The target is a tRNA-specific adenosine deaminase from Methanomicrobia.

Target sequence: MDRFMKSAIEEATKGLSEGGIPIGSVLVKESRIIGKGHNQRIQKSDPMAHAEIDCLRNAGRIGSYKDTVLYSTLMPCYLCAGAVVQFGIKKVVVGESRTFEGALQ

Starting nanobody, numbered sequentially along the chain: QVQLVESGGGLVQAGGSLRLSCAASGSFSSIHVMGWYRQAPGKQRELVAAIFSYGYIYYADSVKGRFTISRDNAKNTVYLQMNSLKPGDTAVYYCNLAAKARGEDEAYWGQGTQVTVSS

Computed backbone of the complex, before any changes:
């Protein structure tokens, strides 16, 4: 199993132990994890707190997201796909072993 | 609404086997993860096994080699085959479903089924 996807699953498991939805994401740059997150919609009572959004928030201001790869345990929703496009993230790997380039459908 | 119905729990001697089943029904459009959790008295709930929609399977270290999770996609049913049971496996086992419902990702829980392993 891809070590970055394993880390995203570990985030999903952490979210579950908190009573939340087990969805996790990691952001990778130059083979290094620079952000991690998990769905916190239940924990924070926040409809916007998707795993991918939490991950990007935790990565913070890094200059450019162009050379990053976002790993997510599930297919990003329309909201999260919008963030991916806005930030110029060109590669997303989902738990279905699919890689998307450019905008998500 | 989403409903999860567990079955298959009970009392068993150490070294024995049980098979848990959990059927999901209701208004949901896609399933992300189905899994089994357990909670022993006075302990935190722990993830035992999960099967992701894309086929990845997770097992807790304490059950690897003894428990097998499987899924019948046509029936939205997940199974947990528990072999070589130990007294330490005694817990209430909960089925869990993470799915998209009404446009949002949600988690759903069954009411739990008791598994008791006597020495």
């Amino acid at each position: 199993m891809d070590r970055f996807m394993k880390s995203a699953i570990e985030e999903a498991t952490k979210g579950l132990s908190e009573g939340g939805i087990p969805i996790g994401s990691v952001l990778v740059k130059e083979s290094r994890i620079i952000g991690k997150g998990h769905n916190q919609r239940i924990q924070k009572s926040d409809p916007m707190a998707h795993a991918e959004i939490d991950c990007l928030r935790n990565a913070g201001r890094i200059g450019s997201y162009k050379d990053t790869v976002l790993y997510s345990t599930l297919m990003p929703c329309y909201l999260c796909a919008g963030a991916v496009v806005q930030f110029g993230i060109k590669k997303v790997v989902v738990g279905e072993s699919r890689t998307f380039e450019g905008a998500l459908q | 609404q989403v409903q999860l119905v567990e079955s298959g729990g009970g009392l068993v001697q150490a070294g024995g086997s049980l098979r848990l089943s959990c059927a999901a029904s209701g208004s949901f459009s896609s399933i992300h993860v189905m899994g089994w959790y357990r909670q022993a008295p006075g302990k935190q709930r722990e993830l035992v096994a999960a099967i992701f929609s894309y086929g990845y399977i997770y097992y807790a270290d304490s059950v690897k080699g003894r428990f097998t999770i499987s899924r019948d996609n046509a029936k939205n049913t997940v199974y947990l085959q528990m072999n070589s049971l130990k007294p330490g496996d005694t817990a209430v086992y909960y089925c869990n479903l993470a799915a998209k419902a009404r446009g949002e990702d949600e988690a759903y829980w069954g009411q739990g089924t008791q598994v008791t392993v006597s020495s």

All structures and binding outcomes here are computed, not measured.

The first variant is Y56R, in CDR2, where the binder's tyrosine rests against target I9. With Y56R, predicted binding weakens. The variant has no reliable placement on the target, perhaps because arginine brings a positive charge close to target K6.

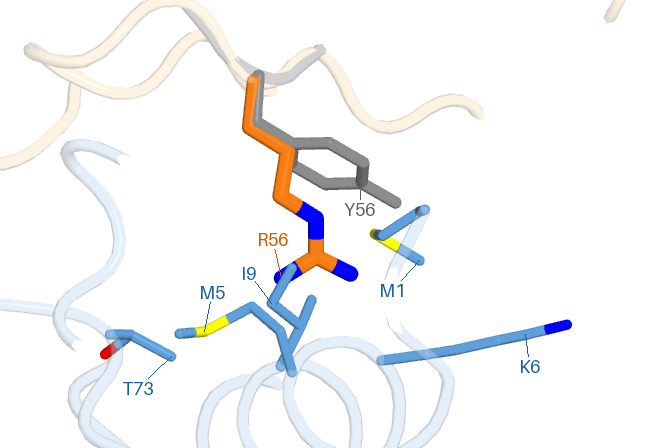
Y56R laid onto the earlier pose near target K6 and I9, with the old side chain gray, the new one orange and target residues blue. The close-ups each come from a single predicted structure, whose polar contacts are dashed; a bond that most other predictions lack is treated as absent in the text.

A107I changes a CDR3 alanine that only grazes target I21 and I42. When you put A107I into the binder, predicted affinity rises. Isoleucine lies against target G20 and I21, probably covering nonpolar surface that alanine leaves open, although binder D105 loses contact with that same I21. A107I is carried forward.

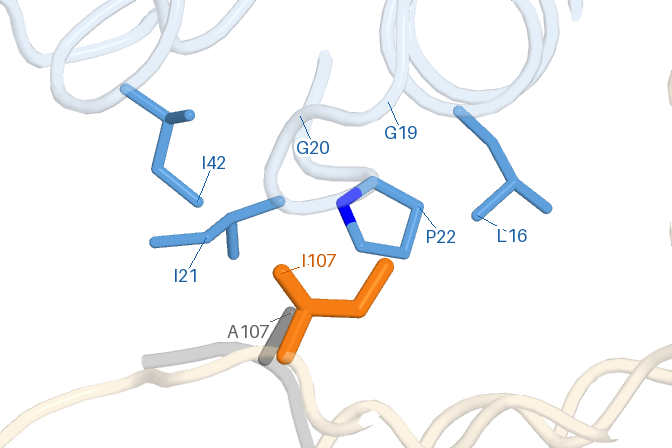
A107I beside target G20, I21 and I42.

F52Y adds a hydroxyl to a CDR2 ring that contacts target A12 and P22. This variant is predicted to bind about as tightly as the best design so far, and is set aside. Tyrosine keeps both contacts and hydrogen bonds to the side chain and backbone of target T13. Those bonds may only repay the cost of stripping water from the hydroxyl.

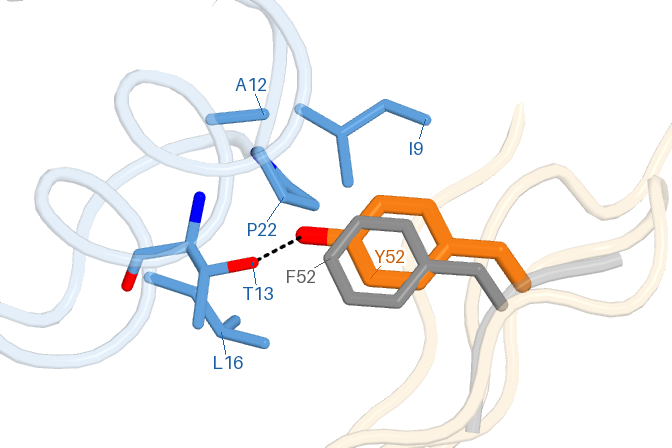
F52Y among target A12, T13 and P22.

Y54F+E104D alters a CDR2 tyrosine touching target I9 and a CDR3 glutamate salt-bridged to target R41. With this pair, modelled binding holds steady, and neither change is kept. F54 touches target I9 and E96, while D104 retains the bridge, suggesting that both conservative swaps preserve the job of the original.

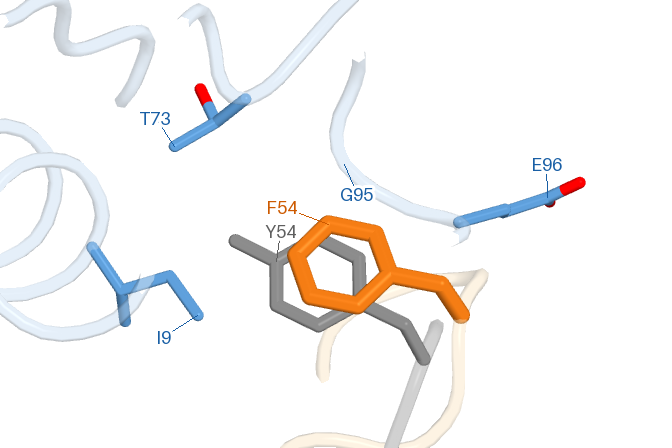
Y54F near target I9 and E96.

F52Y+Y54I changes the binder rings that meet target A12 and P22, and target I9, respectively. When you put both into the binder, computed affinity rises. Y52 again hydrogen bonds to target T13 and now reaches I9, while I54 contacts target I9 and E96. Since F52Y alone makes little difference, Y54I seems to matter, possibly by letting its neighbor settle closer. Both changes stay.

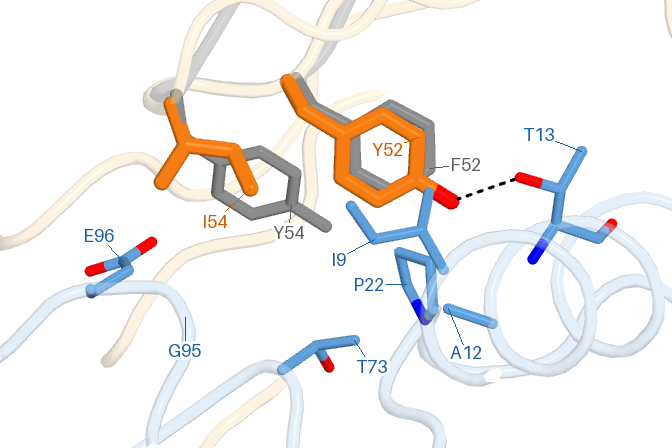
F52Y+Y54I with target I9, T13, P22 and E96.

Next is H32Y+A50R. In CDR1, H32 contacts target P22 and L74 and hydrogen bonds to the P22 backbone, while A50 in CDR2 just brushes target L16. The complex is predicted to be far weaker than that of the best design so far. No dependable binding mode emerges. Arginine may be too long and polar beside the target's leucine, but the two changes aren't separated here.

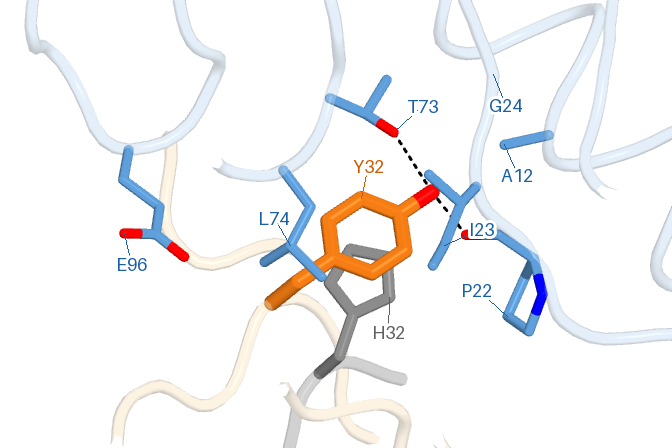
H32Y near target P22, I23 and L74.

V33I+I54V enlarges a CDR1 valine touching target P22 and trims the isoleucine touching target I9 and E96. With V33I+I54V, predicted binding weakens sharply. The docking is too uncertain to read contacts from, so crowding at binder position 33 and lost coverage at 54 are only guesses.

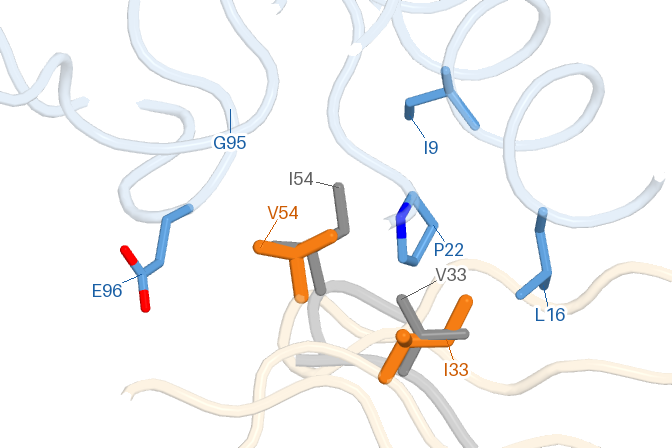
V33I+I54V with target I9, P22 and E96.

H32F+V33A replaces the histidine that meets target P22 and L74, and shrinks the adjacent valine, also on P22. When you put this pair into the binder, predicted affinity rises. F32 gives up the backbone hydrogen bond but spreads across target I21, P22, I23 and L74, while A33 hardly reaches P22. A nonpolar ring plausibly suits this greasy patch, and alanine may give it room, though neither can be credited alone. Both are carried forward.

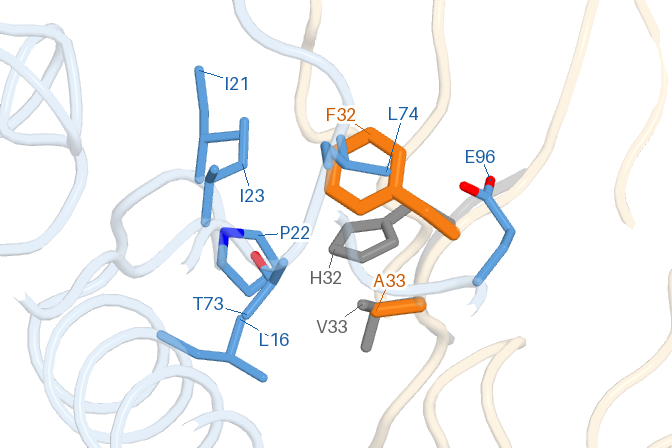
H32F+V33A against target I21, P22, I23 and L74.

F32Y puts a hydroxyl on the ring covering target I21, P22, I23 and L74. The variant is expected to bind less tightly than the best design so far. Tyrosine touches the same residues, but binder E106 loses its salt bridge to target R41. The hydroxyl gains no hydrogen bond to the target and may nudge the binder out of position.

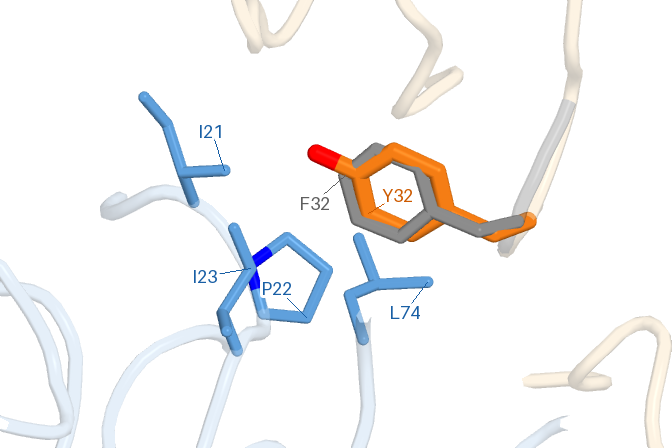
F32Y beside target I21, P22, I23 and L74.

Y52R replaces the tyrosine that contacts target I9, A12 and P22 and hydrogen bonds to T13. With Y52R, modelled binding weakens greatly. The binder finds no convincing position, probably because a flexible, charged chain is a poor substitute for a ring on this largely nonpolar surface.

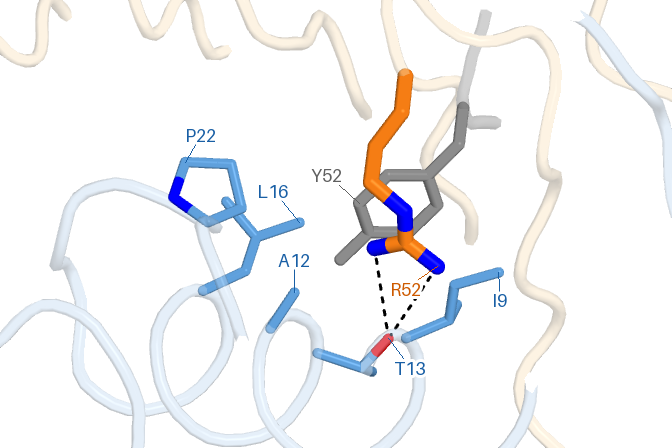
Y52R near target A12, T13 and P22.

Y52L swaps that same tyrosine, wedged between the target's I9 to T13 helix segment and P22, for a smaller hydrophobe. When you put Y52L into the binder, computed affinity falls a long way. Leucine keeps only target P22, neighboring contacts shift, and binder E106 loses its bridge to target R41. Hydrophobicity seems insufficient without the ring's reach.

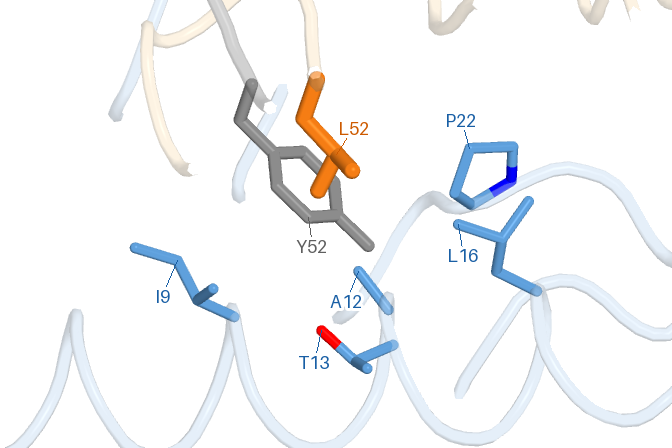
Y52L near target I9, T13 and P22.

Y56D+I107L changes the tyrosine now against target K6 and I9, and the isoleucine against target G20 and I21. This variant is predicted to bind less tightly than the best design so far. D56 touches target M1 and I9 and forms a salt bridge with K6, while L107 trades target I21 for L16. An exposed salt bridge may be worth less than the packing given up, but either change could be responsible.

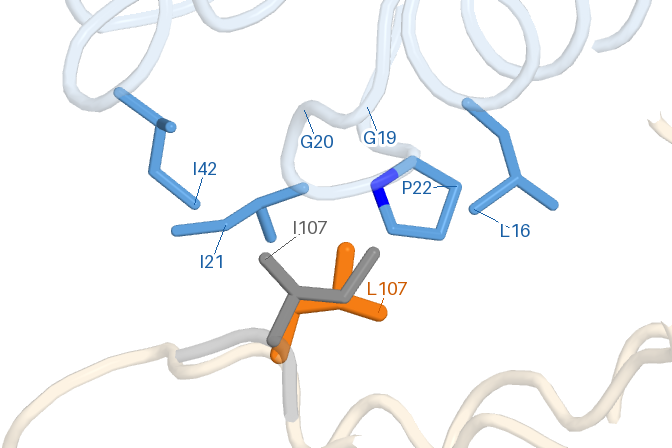
I107L with target L16, G20 and I21.

Y52M+I54S removes the ring bonded to target T13 and the isoleucine now touching target M1 and I9. With both changes, predicted binding weakens markedly. M52 touches target A12 and T13 without hydrogen bonds, and S54 makes no lasting contact. Binder D105 swaps its backbone hydrogen bond to target R41 for a salt bridge, and both it and F32 lose target I23. A looser CDR2 may be shifting the whole interface.

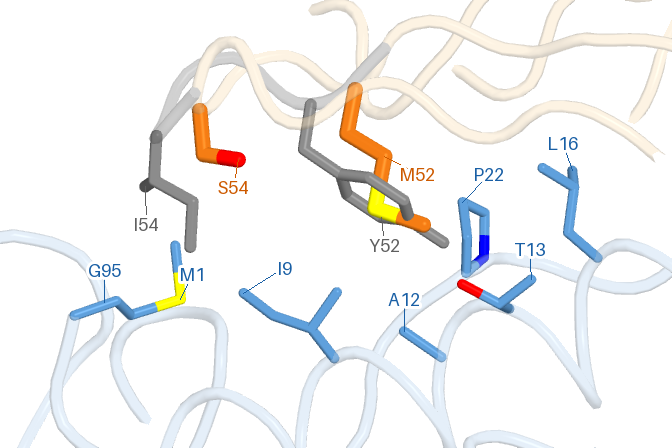
Y52M+I54S near target M1, I9, A12 and T13.

A50K lengthens the alanine that lightly touches target L16. When you put A50K into the binder, predicted affinity falls steeply. There is no trustworthy docked structure, as with the earlier variant carrying R50, which suggests this spot cannot take a long, positive side chain.

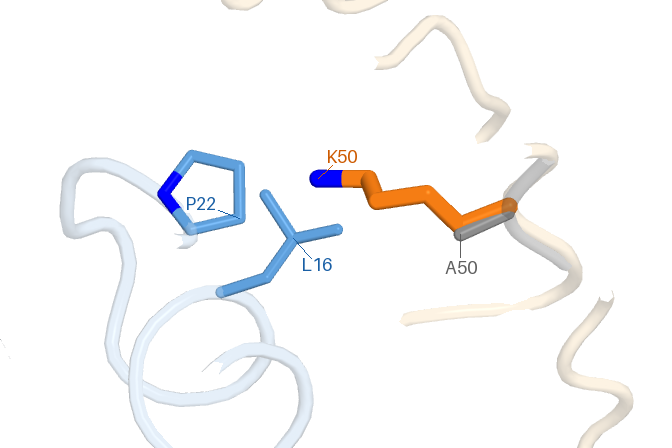
A50K laid onto the earlier pose near target L16 and P22.

Y56P+D105E changes the tyrosine on target K6 and I9, and a CDR3 aspartate that touches target I23 and makes a backbone hydrogen bond with R41. The modelled complex is about as tight as that of the best design so far, so neither change is kept. P56 touches target M1 and I9. The longer E105 keeps the old contacts and adds target L74 and a salt bridge to R41. Both changes may be neutral, or they may cancel.

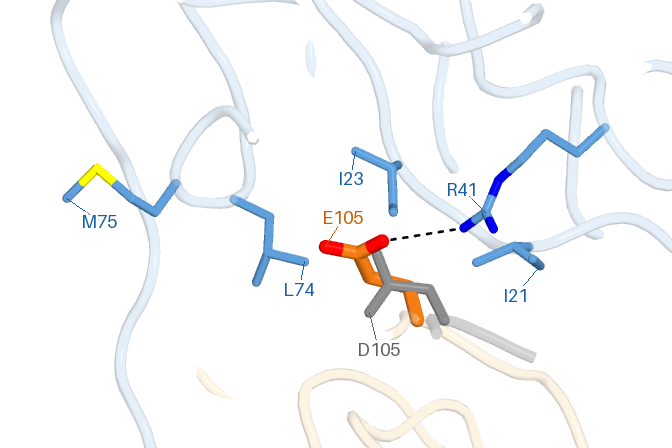
D105E with target I23, R41 and L74.

Y56Q+I107R puts polar chains in place of the residues covering target K6 and I9, and target G20 and I21. With this pair, computed binding weakens severely. No binding mode is credible. Arginine looks ill suited to the target's nonpolar loop, though glutamine could share the blame.

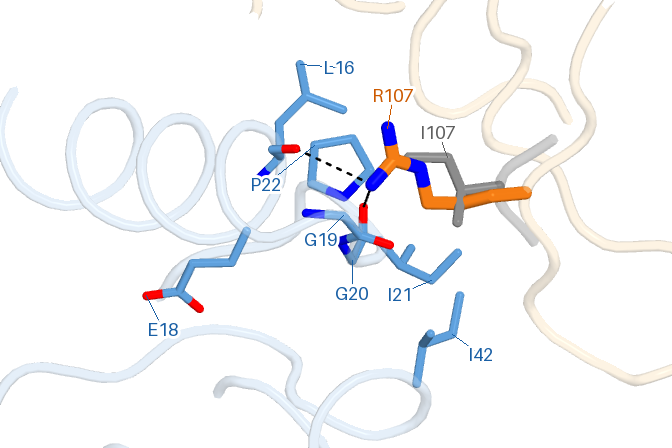
I107R near target G19, G20 and I21.

F32L+I54S shrinks the ring spanning target I21, P22, I23 and L74, and the isoleucine on target M1 and I9. When you put both into the binder, predicted affinity falls. L32 holds only target P22 and I23, and S54 has no stable partner. Binder Y52 also loses target I9, and I107 loses target G20, so reduced nonpolar coverage is the likely cost.

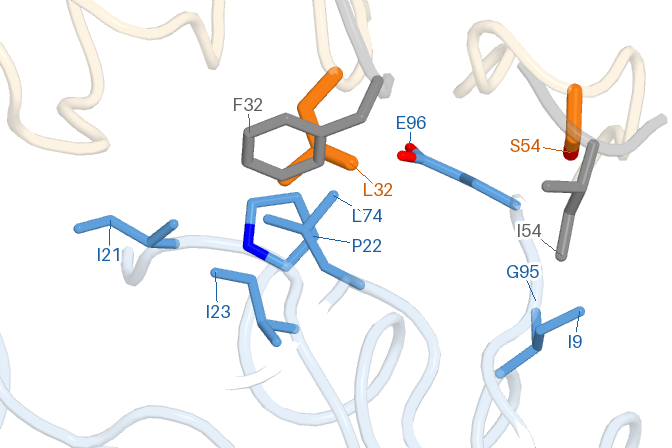
F32L+I54S with target I9, P22, I23 and L74.

F32W+Y58T enlarges that ring on the target's I21 to L74 patch and shortens a CDR2 tyrosine resting on target T13. The variant is predicted to bind far less tightly than the best design so far. W32 keeps target I21, I23 and L74 and hydrogen bonds to the P22 backbone, while T58 only skims target T13. Binder Y37 gains a hydrogen bond to the target's S17 backbone. These contacts don't readily explain so large a drop, and either change could cause it.

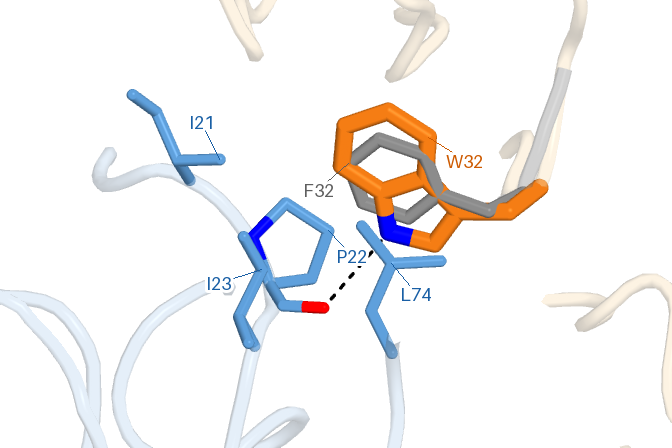
F32W against target I21, P22, I23 and L74.

The best design overall carries H32F+V33A+F52Y+Y54I+A107I. It is predicted to bind far better than the starting nanobody, with moderate confidence in the modelled interface.

Final sequence: QVQLVESGGGLVQAGGSLRLSCAASGSFSSIFAMGWYRQAPGKQRELVAAIYSIGYIYYADSVKGRFTISRDNAKNTVYLQMNSLKPGDTAVYYCNLAAKARGEDEIYWGQGTQVTVSS

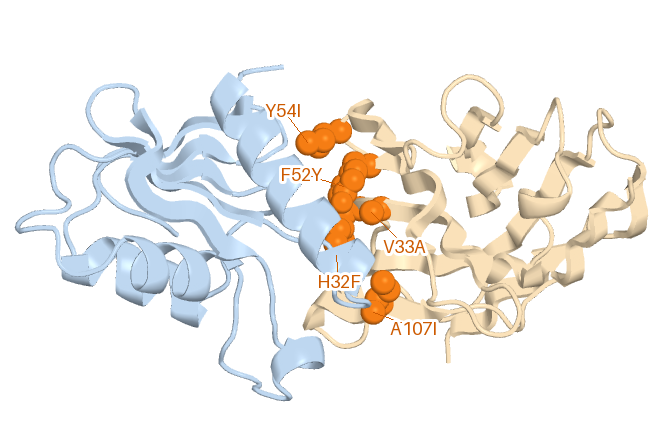
The final complex, with the target pale blue, the binder pale orange and the changed side chains as orange spheres.

For this target, the predictions favor close nonpolar coverage. They favor phenylalanine at binder position 32, paired with alanine at 33, over target I21, P22, I23 and L74, and isoleucine at 107 over target G20 and I21. Along the target helix bearing I9 and T13, they favor an aromatic ring at binder position 52, best as tyrosine paired with isoleucine at 54.

Binder Y37 and L47 cover target L16 and S17 but are never varied. Acidic residues at binder positions 104 to 106 engage target R41, and the variants exchanging aspartate and glutamate at 104 or 105 hold their predicted affinity.

The predictions argue against long positive side chains at binder positions 50, 52 and 56, losing the ring at 52, and adding a hydroxyl to F32. Serine at 54, tryptophan at 32 and arginine at 107 also look unfavorable, though each appears only alongside another change. An extra hydrogen bond or salt bridge does not reliably improve predicted binding here.